# Editing a minibinder against a Micrococcaceae glutaredoxin family protein

The target is a glutaredoxin family protein from Micrococcaceae.

Target sequence: MSDHVHVEVLTKPGCHLCAEALATTEAACAEFGLSYTETNIENDAALLTQFAEEIPVLRINGTVRDFWKFDPARLRRLLAEATGPSAGR

Starting minibinder sequence: SRHQRIPAERRRLMAQQRRKARAAVRELHRVARSKRRIRAVMRRQKASWKEATDQVTPLVDASPSPEAERALDELKEMYRQFMRVVRRLLAQ

A model of the two together, with the target as the first chain:
């Protein structure tokens, strides 16, 4: 398992798109032997201010790379880049 | 070989969408006193952004590169910034 890649999905209760986004993230992460974190923003004022209207949000190593509907093919490419030879420590 | 044709077309589509995004923000400010008109601009720009994404995504899939991935990031960011203006205007 890779300790260099942090995959995070920001969600909140009542999010209509979150189930599909989480399923896509889980499938892609499993292909790469990675885990991911689901972060509920409901009680975090800073995260709500930034992201409430963009949920679900995909972050990889702290950088937002997708939102609302995640593209499975792109997610695989992003994970391959994050885990590949050119990836930083 | 036409290996440069795909990135050139992607760049053309991105330049076009940048112009459309800037024009959409200008239109929001022109109609800022009417929530109905703001929502109409919002719907048109959402359709425009979806169309651009549908056109660009296959080009990225066909010729992946760091530049191509940055183009998809830029499409997402342009739409996020447009929607921030929409939300600000609807809240006033």
């Amino acid at each position: 398992m890779s300790d260099h890649v942090h995959v995070e999905v920001l969600t909140k209760p009542g999010c209509h798109l979150c189930a599909e986004a989480l399923a896509t993230t889980e499938a892609a992460c499993a292909e790469f032997g990675l885990s991911y974190t689901e972060t509920n923003i409901e009680n975090d004022a800073a995260l709500l201010t930034q992201f409430a209207e963009e949920i679900p949000v995909l972050r990889i190593n702290g950088t937002v790379r997708d939102f609302w509907k995640f593209d499975p093919a792109r997610l695989r490419r992003l994970l391959a880049e994050a885990t590949g030879p050119s990836a930083g420590r | 070989s036409r290996h440069q044709r795909i990135p050139a077309e992607r760049r053309r589509l991105m330049a076009q969408q940048r112009r459309k995004a800037r024009a959409a923000v200008r239109e929001l400010h022109r109609v800022a006193r009417s929530k109905r008109r703001i929502r109409a601009v919002m719907r048109r720009q959402k359709a425009s952004w979806k169309e651009a994404t549908d056109q660009v995504t296959p080009l990225v899939d066909a010729s992946p590169s760091p530049e191509a991935e940055r183009a998809l990031d830029e499409l997402k960011e342009m739409y996020r910034q447009f929607m921030r203006v929409v939300r600000r205007l609807l809240a006033q």

The structures and binding effects described here, however plausible, are computed rather than measured.

## Helix 3 and the target's arginines

The first trial makes the edit D73L in binder helix 3, and the model suggests that it leaves affinity for the target far lower than before. In the starting design, D73 forms salt bridges with target R65 and R74. Leucine is similar in size but offers these arginines neither charge nor hydrogen bonds. The variant cannot be placed reliably on the target, so the lost pairing is an inference from the starting structure.

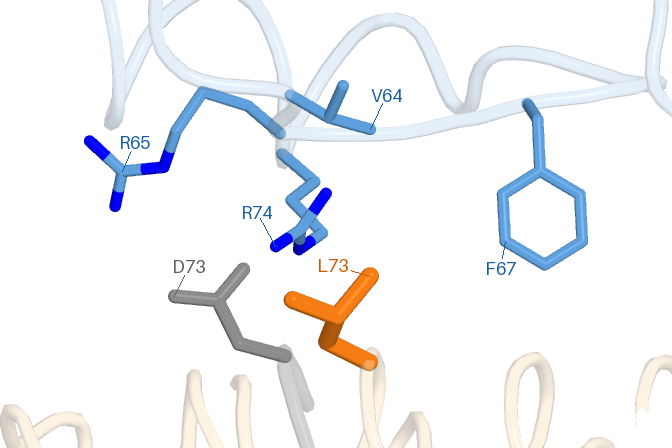
D73L beside target R65 and R74, with the old side chain in gray, the new one in orange and target residues in blue. Dashes in these pictures mark polar contacts in a single prediction; the discussion ignores those that don't recur across predictions.

Predicted affinity for the variant with T57Y, L72E, D73E and R87H goes down sharply. Binder T57, in helix 2, and R87 only graze the target, whereas L72 rests against target R74, beside the D73 salt bridges. No dependable binding mode emerges. Glutamate at 73 keeps the charge but may be too long, though any of the four edits could contribute.

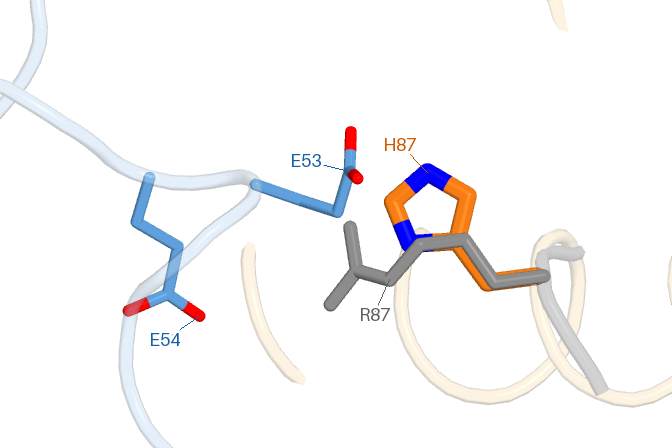
R87H near target E53 and E54, with the variant laid onto the earlier design's pose.

Together, E69D, D73A, R84H and R87K are predicted to destabilize the complex severely. Binder E69 originally pairs with target R74 and R77, so this set shortens one bridging acid and removes another. The variant's position is uncertain, but these are likelier causes than the edits to binder R84 and R87, which merely brush target Q50 and E54.

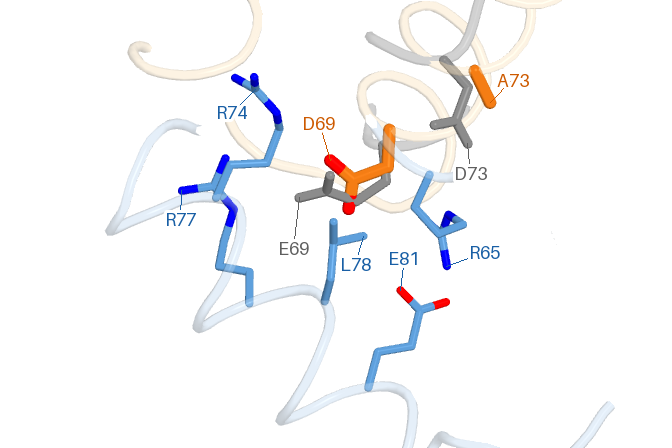
E69D and D73A with target R65, R74 and R77.

The modelled interaction made by the E69Q variant loses a great deal of strength against the running best. Glutamine nearly preserves the shape of glutamate and can still form hydrogen bonds, yet no convincing complex results. This points to the charge itself, and its salt bridges to target R74 and R77, as what matters at binder position 69.

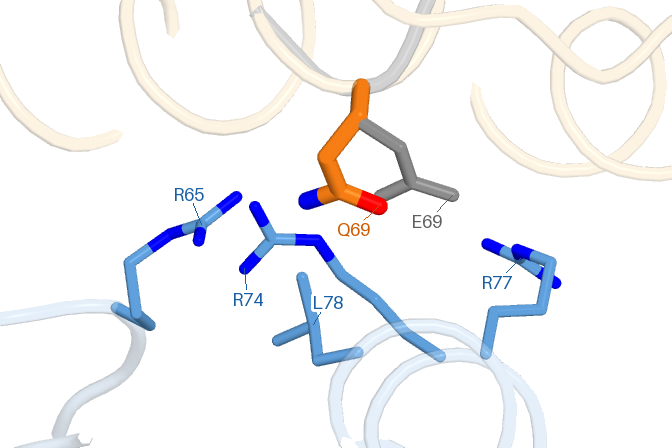
E69Q near target R74 and R77, with the variant superimposed on the earlier pose.

Relative to the running best, D73Y greatly weakens the predicted association. Tyrosine has a polar hydroxyl, but it is neutral and bulky, a poor substitute for a carboxylate that pairs with target R65 and R74. Its own contacts cannot be assigned with confidence. As with leucine, the simplest reading is that this site favors a compact acid.

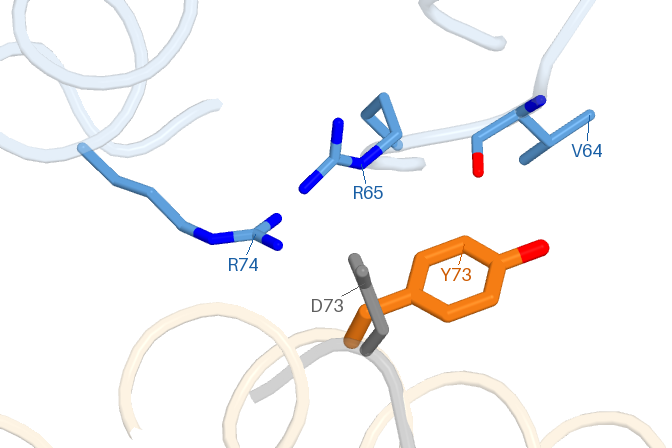
D73Y near target V64, R65 and R74, with the variant laid onto the earlier pose.

## Helix 3 and the surface around target F67

With V60A, L72E, Y79S and R80G, the binder is expected to hold the target much more loosely. Binder Y79 lies against target F67 and W68, while R80 covers target V64 and F67 and pairs with E54. Serine and glycine cannot fill that space, and glycine may also loosen the helix. With no trustworthy structure, these effects cannot be separated from those at positions 60 and 72.

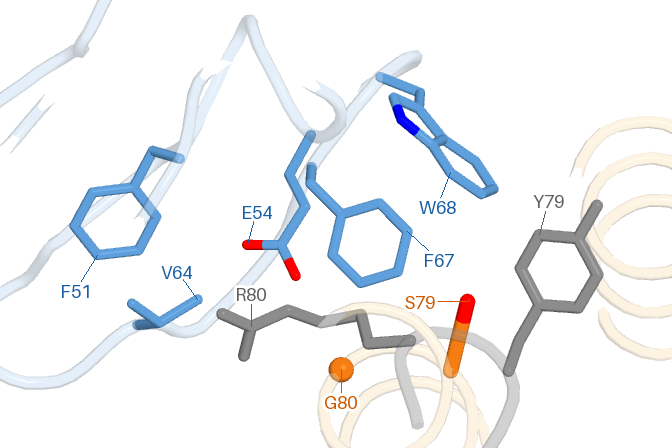
R80G and Y79S with target E54, V64, F67 and W68.

The model suggests that V60Q, L72E, R80Y and R87E leave affinity lower than before. Binder R80 again gives up its salt bridge to target E54, and L72, which leans on target R74, again becomes an acid. The milder loss than in the previous trial might reflect keeping Y79 or retaining bulk at 80, but the variant's placement is too uncertain to tell.

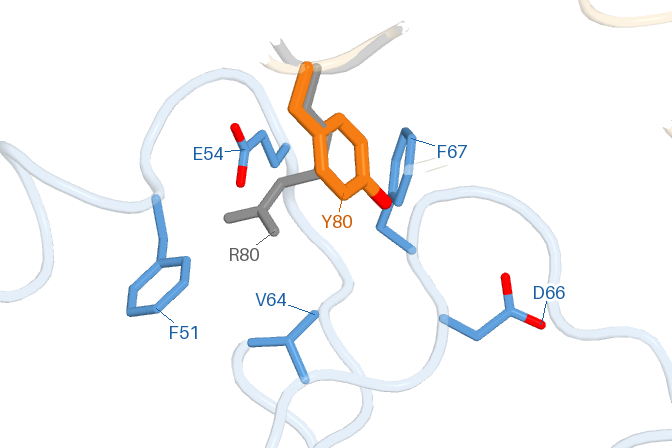
R80Y near target E54, V64 and F67, with the variant overlaid on the earlier pose.

Predicted affinity for the K76L variant goes up substantially. Binder K76 lies against target D66 and F67 and forms a salt bridge with D66. Leucine gives up that bridge but packs along target V64, R65, D66 and F67. The site probably rewards covering nonpolar surface more than pairing charges, since a partly buried lysine is costly to strip of water. K76L is carried forward as the running best.

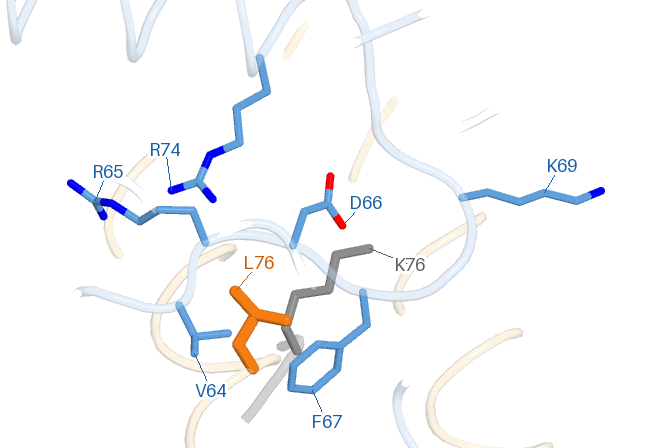
K76L with target V64, R65, D66 and F67.

## Helix 2 and the contacts around target W68 and R77

Combining M42E, K46M, W49Y and D61E, all in binder helix 2, destabilizes the modelled complex. Position 42 has no lasting contact either way, M46 still meets target W68, and E61 keeps the salt bridge to target R77. However, W49 spans target F67 and W68, whereas Y49 reaches only F67, and binder K50 also leaves W68. Thinner coverage of that tryptophan is a plausible cause, though no edit is isolated.

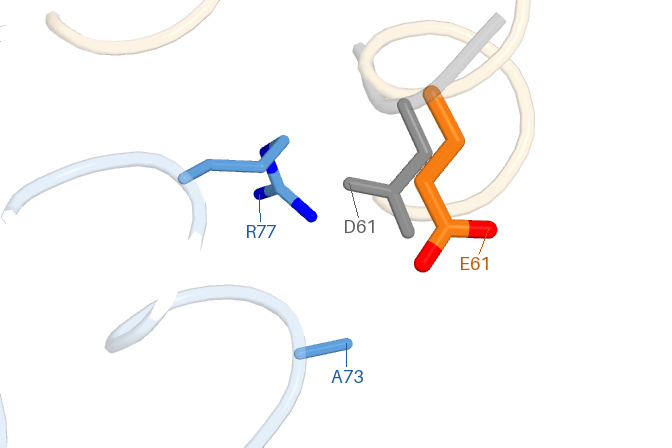
D61E near target A73 and R77, with the old binder laid onto the new pose.

The computed interaction made by the Y79F variant loses strength against the running best. The ring, on binder helix 3, still sits against target F67 and W68, but without the hydroxyl it no longer contacts target E54. Binder K50 also loses target W68, and binder E69 its backbone hydrogen bond with target R74. Tyrosine seems to suit this boundary between aromatic and acidic surface.

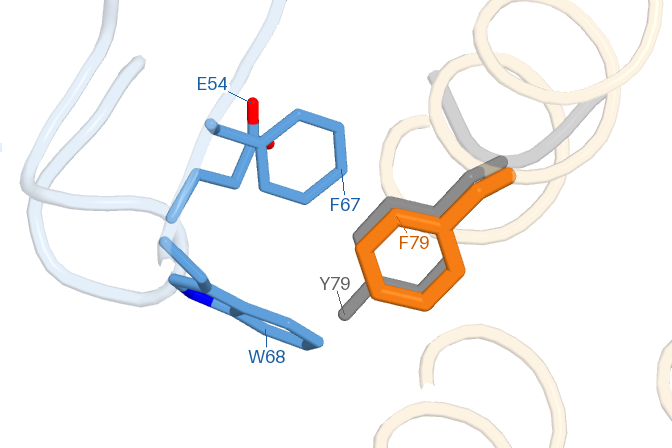
Y79F with target E54, F67 and W68.

Relative to the running best, K46E, W49N, D61R and Y79F greatly weaken the predicted association. Binder E46 hardly reaches target W68, and N49 loses the tryptophan's contacts with target F67 and W68. At 61, a salt bridge with target R77 becomes a close approach of two positive charges. These changes probably add to the cost of Y79F, and a new bridge from binder R84 to target E54 does not make up for them.

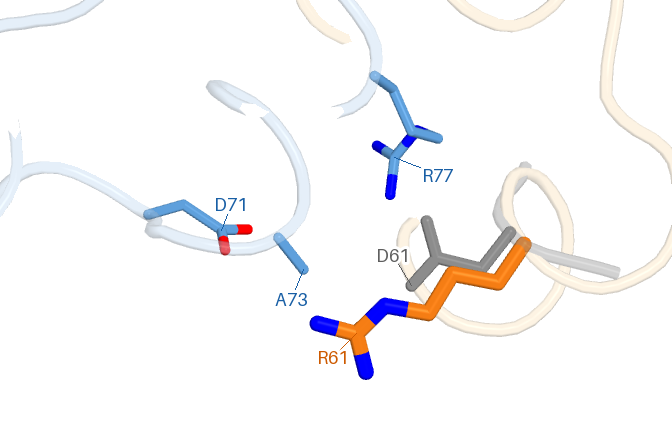
D61R near target D71 and R77, with the old binder superimposed on the new pose.

With D61N alone, the binder is predicted to hold the target about as tightly as the running best. Binder D61 pairs with target R77 but also sits near the like charge of target D71, whereas asparagine hydrogen-bonds to both. Lost attraction and relieved repulsion may roughly cancel, which would explain the contrast with E69Q. The edit is not kept.

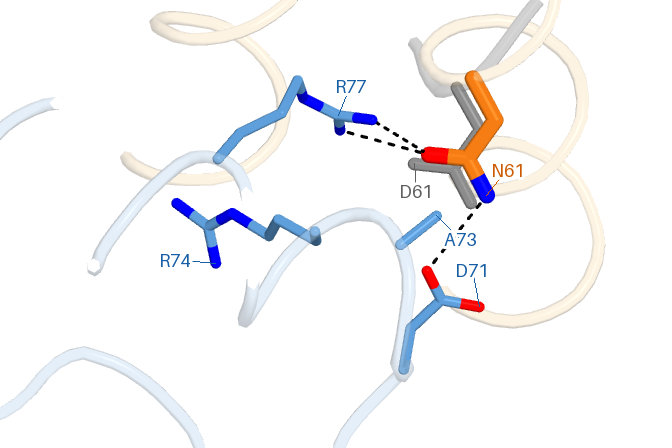
D61N with target D71 and R77.

## The aromatic patch and its charged rim

The model suggests that M42L, W49F, K50M and L76Y leave affinity higher than before. Binder Y76 retains the leucine's packing against target V64 and F67 and adds a hydrogen bond to target E54, though it no longer lies along R65 and D66. In helix 2, F49 keeps target W68 but gives up F67, M50 meets W68 as the lysine did, and L42 makes no persistent contact.

Nearby, binder K46 and D54 gain salt bridges to target E53 and K69, respectively, and binder T53 reaches target F67 as binder R80 leaves it. The combination of ring and hydroxyl at 76 is an appealing explanation, but the gain belongs to the set. All four edits are carried into the running best.

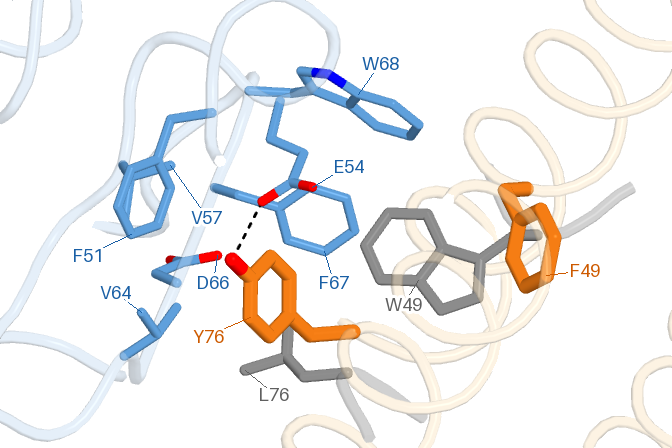
L76Y and W49F with target E54, V64, F67 and W68.

Predicted affinity for the variant with R33G, K46R, M50K and D61N goes down steeply. Binder R46 preserves the contacts with target E53 and W68, and N61 forms the same hydrogen bonds as when it was tolerated alone. K50, however, only skims target W68. The bridge from binder D54 to target K69 disappears, and binder Y76 switches its hydrogen bond from target E54 to D66. Position 33 lies in a loop without stable target contact, so contacts cannot explain any effect of glycine there.

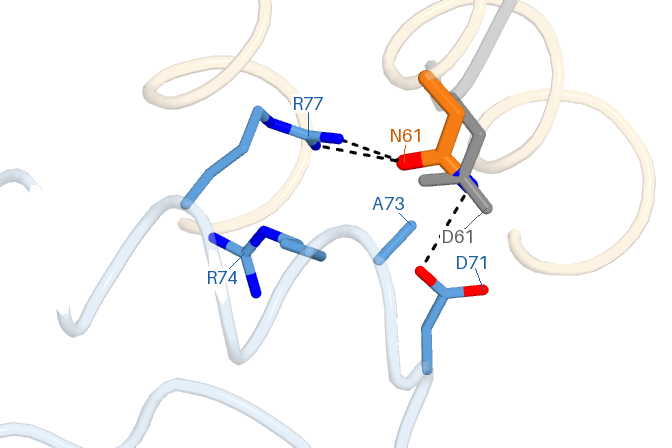
D61N with target D71, A73, R74 and R77.

## The length of helix 3

Together, L72M, D73E, Y76M and Y79M strongly destabilize the predicted complex. The binder sits differently, with M72 away from target R74 and E73 making neither of the aspartate's salt bridges. M76 finds target F51 and V64, and M79 keeps F67, but the tyrosines' hydrogen bonds to target E54 and the backbone of E53 are gone. Keeping only charge and hydrophobic character appears insufficient, although the shift obscures each edit's share.

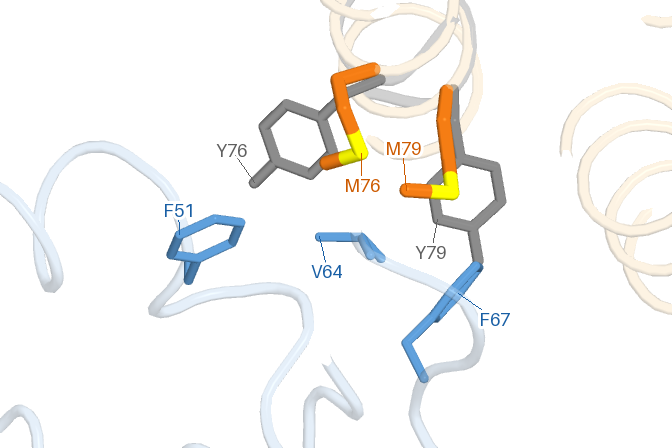
Y76M and Y79M near target F51, V64 and F67, with the old binder laid onto the new pose.

The modelled interaction made by the variant with T57N, E69I, D73Y and Y79Q loses much of its strength against the running best. The binder again shifts, with N57 against target R65 where T57 met D71. Binder I69 and Y73 lose the salt bridges to the target's arginines, and Q79 retains only target F67. The loss agrees with the single edits at 69, 73 and 79, and none of these changes is kept.

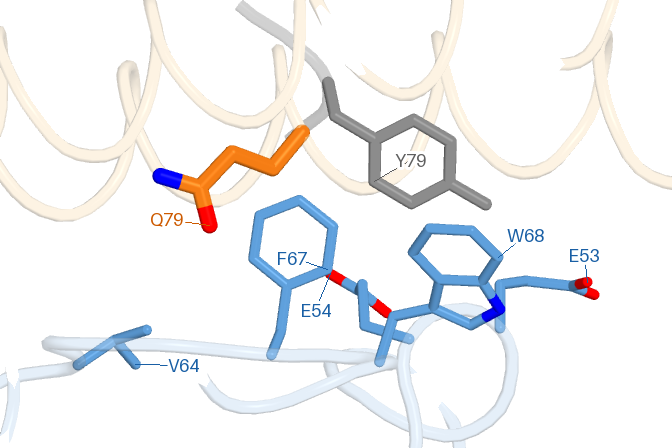
Y79Q with target E53, E54, F67 and W68.

## The whole interface

The best design overall carries M42L, W49F, K50M and K76Y, the last reached by way of leucine. It is predicted to bind far better than the start, with a confidently modelled interface.

Final sequence: SRHQRIPAERRRLMAQQRRKARAAVRELHRVARSKRRIRAVLRRQKASFMEATDQVTPLVDASPSPEAERALDELYEMYRQFMRVVRRLLAQ

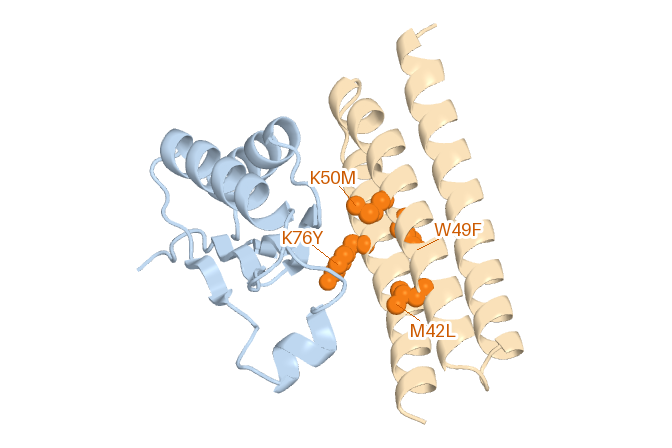
The whole final complex, with the target in pale blue, the binder in pale orange and side chains that differ from the start as orange spheres.

The predictions favor acids facing target R65, R74 and R77, namely glutamate at binder position 69 and aspartate at 73. Charge matters less at binder 61, beside target D71, where asparagine alone serves about as well.

Over target V64, F67 and W68, they favor large uncharged side chains. Leucine outperforms lysine at binder 76, and the best design has tyrosines at 76 and 79, whose rings cover this patch while they hydrogen-bond to its acidic rim. Binder K46, F49 and M50 surround target W68, and binder L72 rests on target R74, though support for these comes only from combined edits.

The predictions argue against neutralizing binder 69 or 73 and against removing the hydroxyl at 79. More tentatively, they disfavor small or polar replacements at 49, an acid at 72, and a positive charge at 61 facing target R77.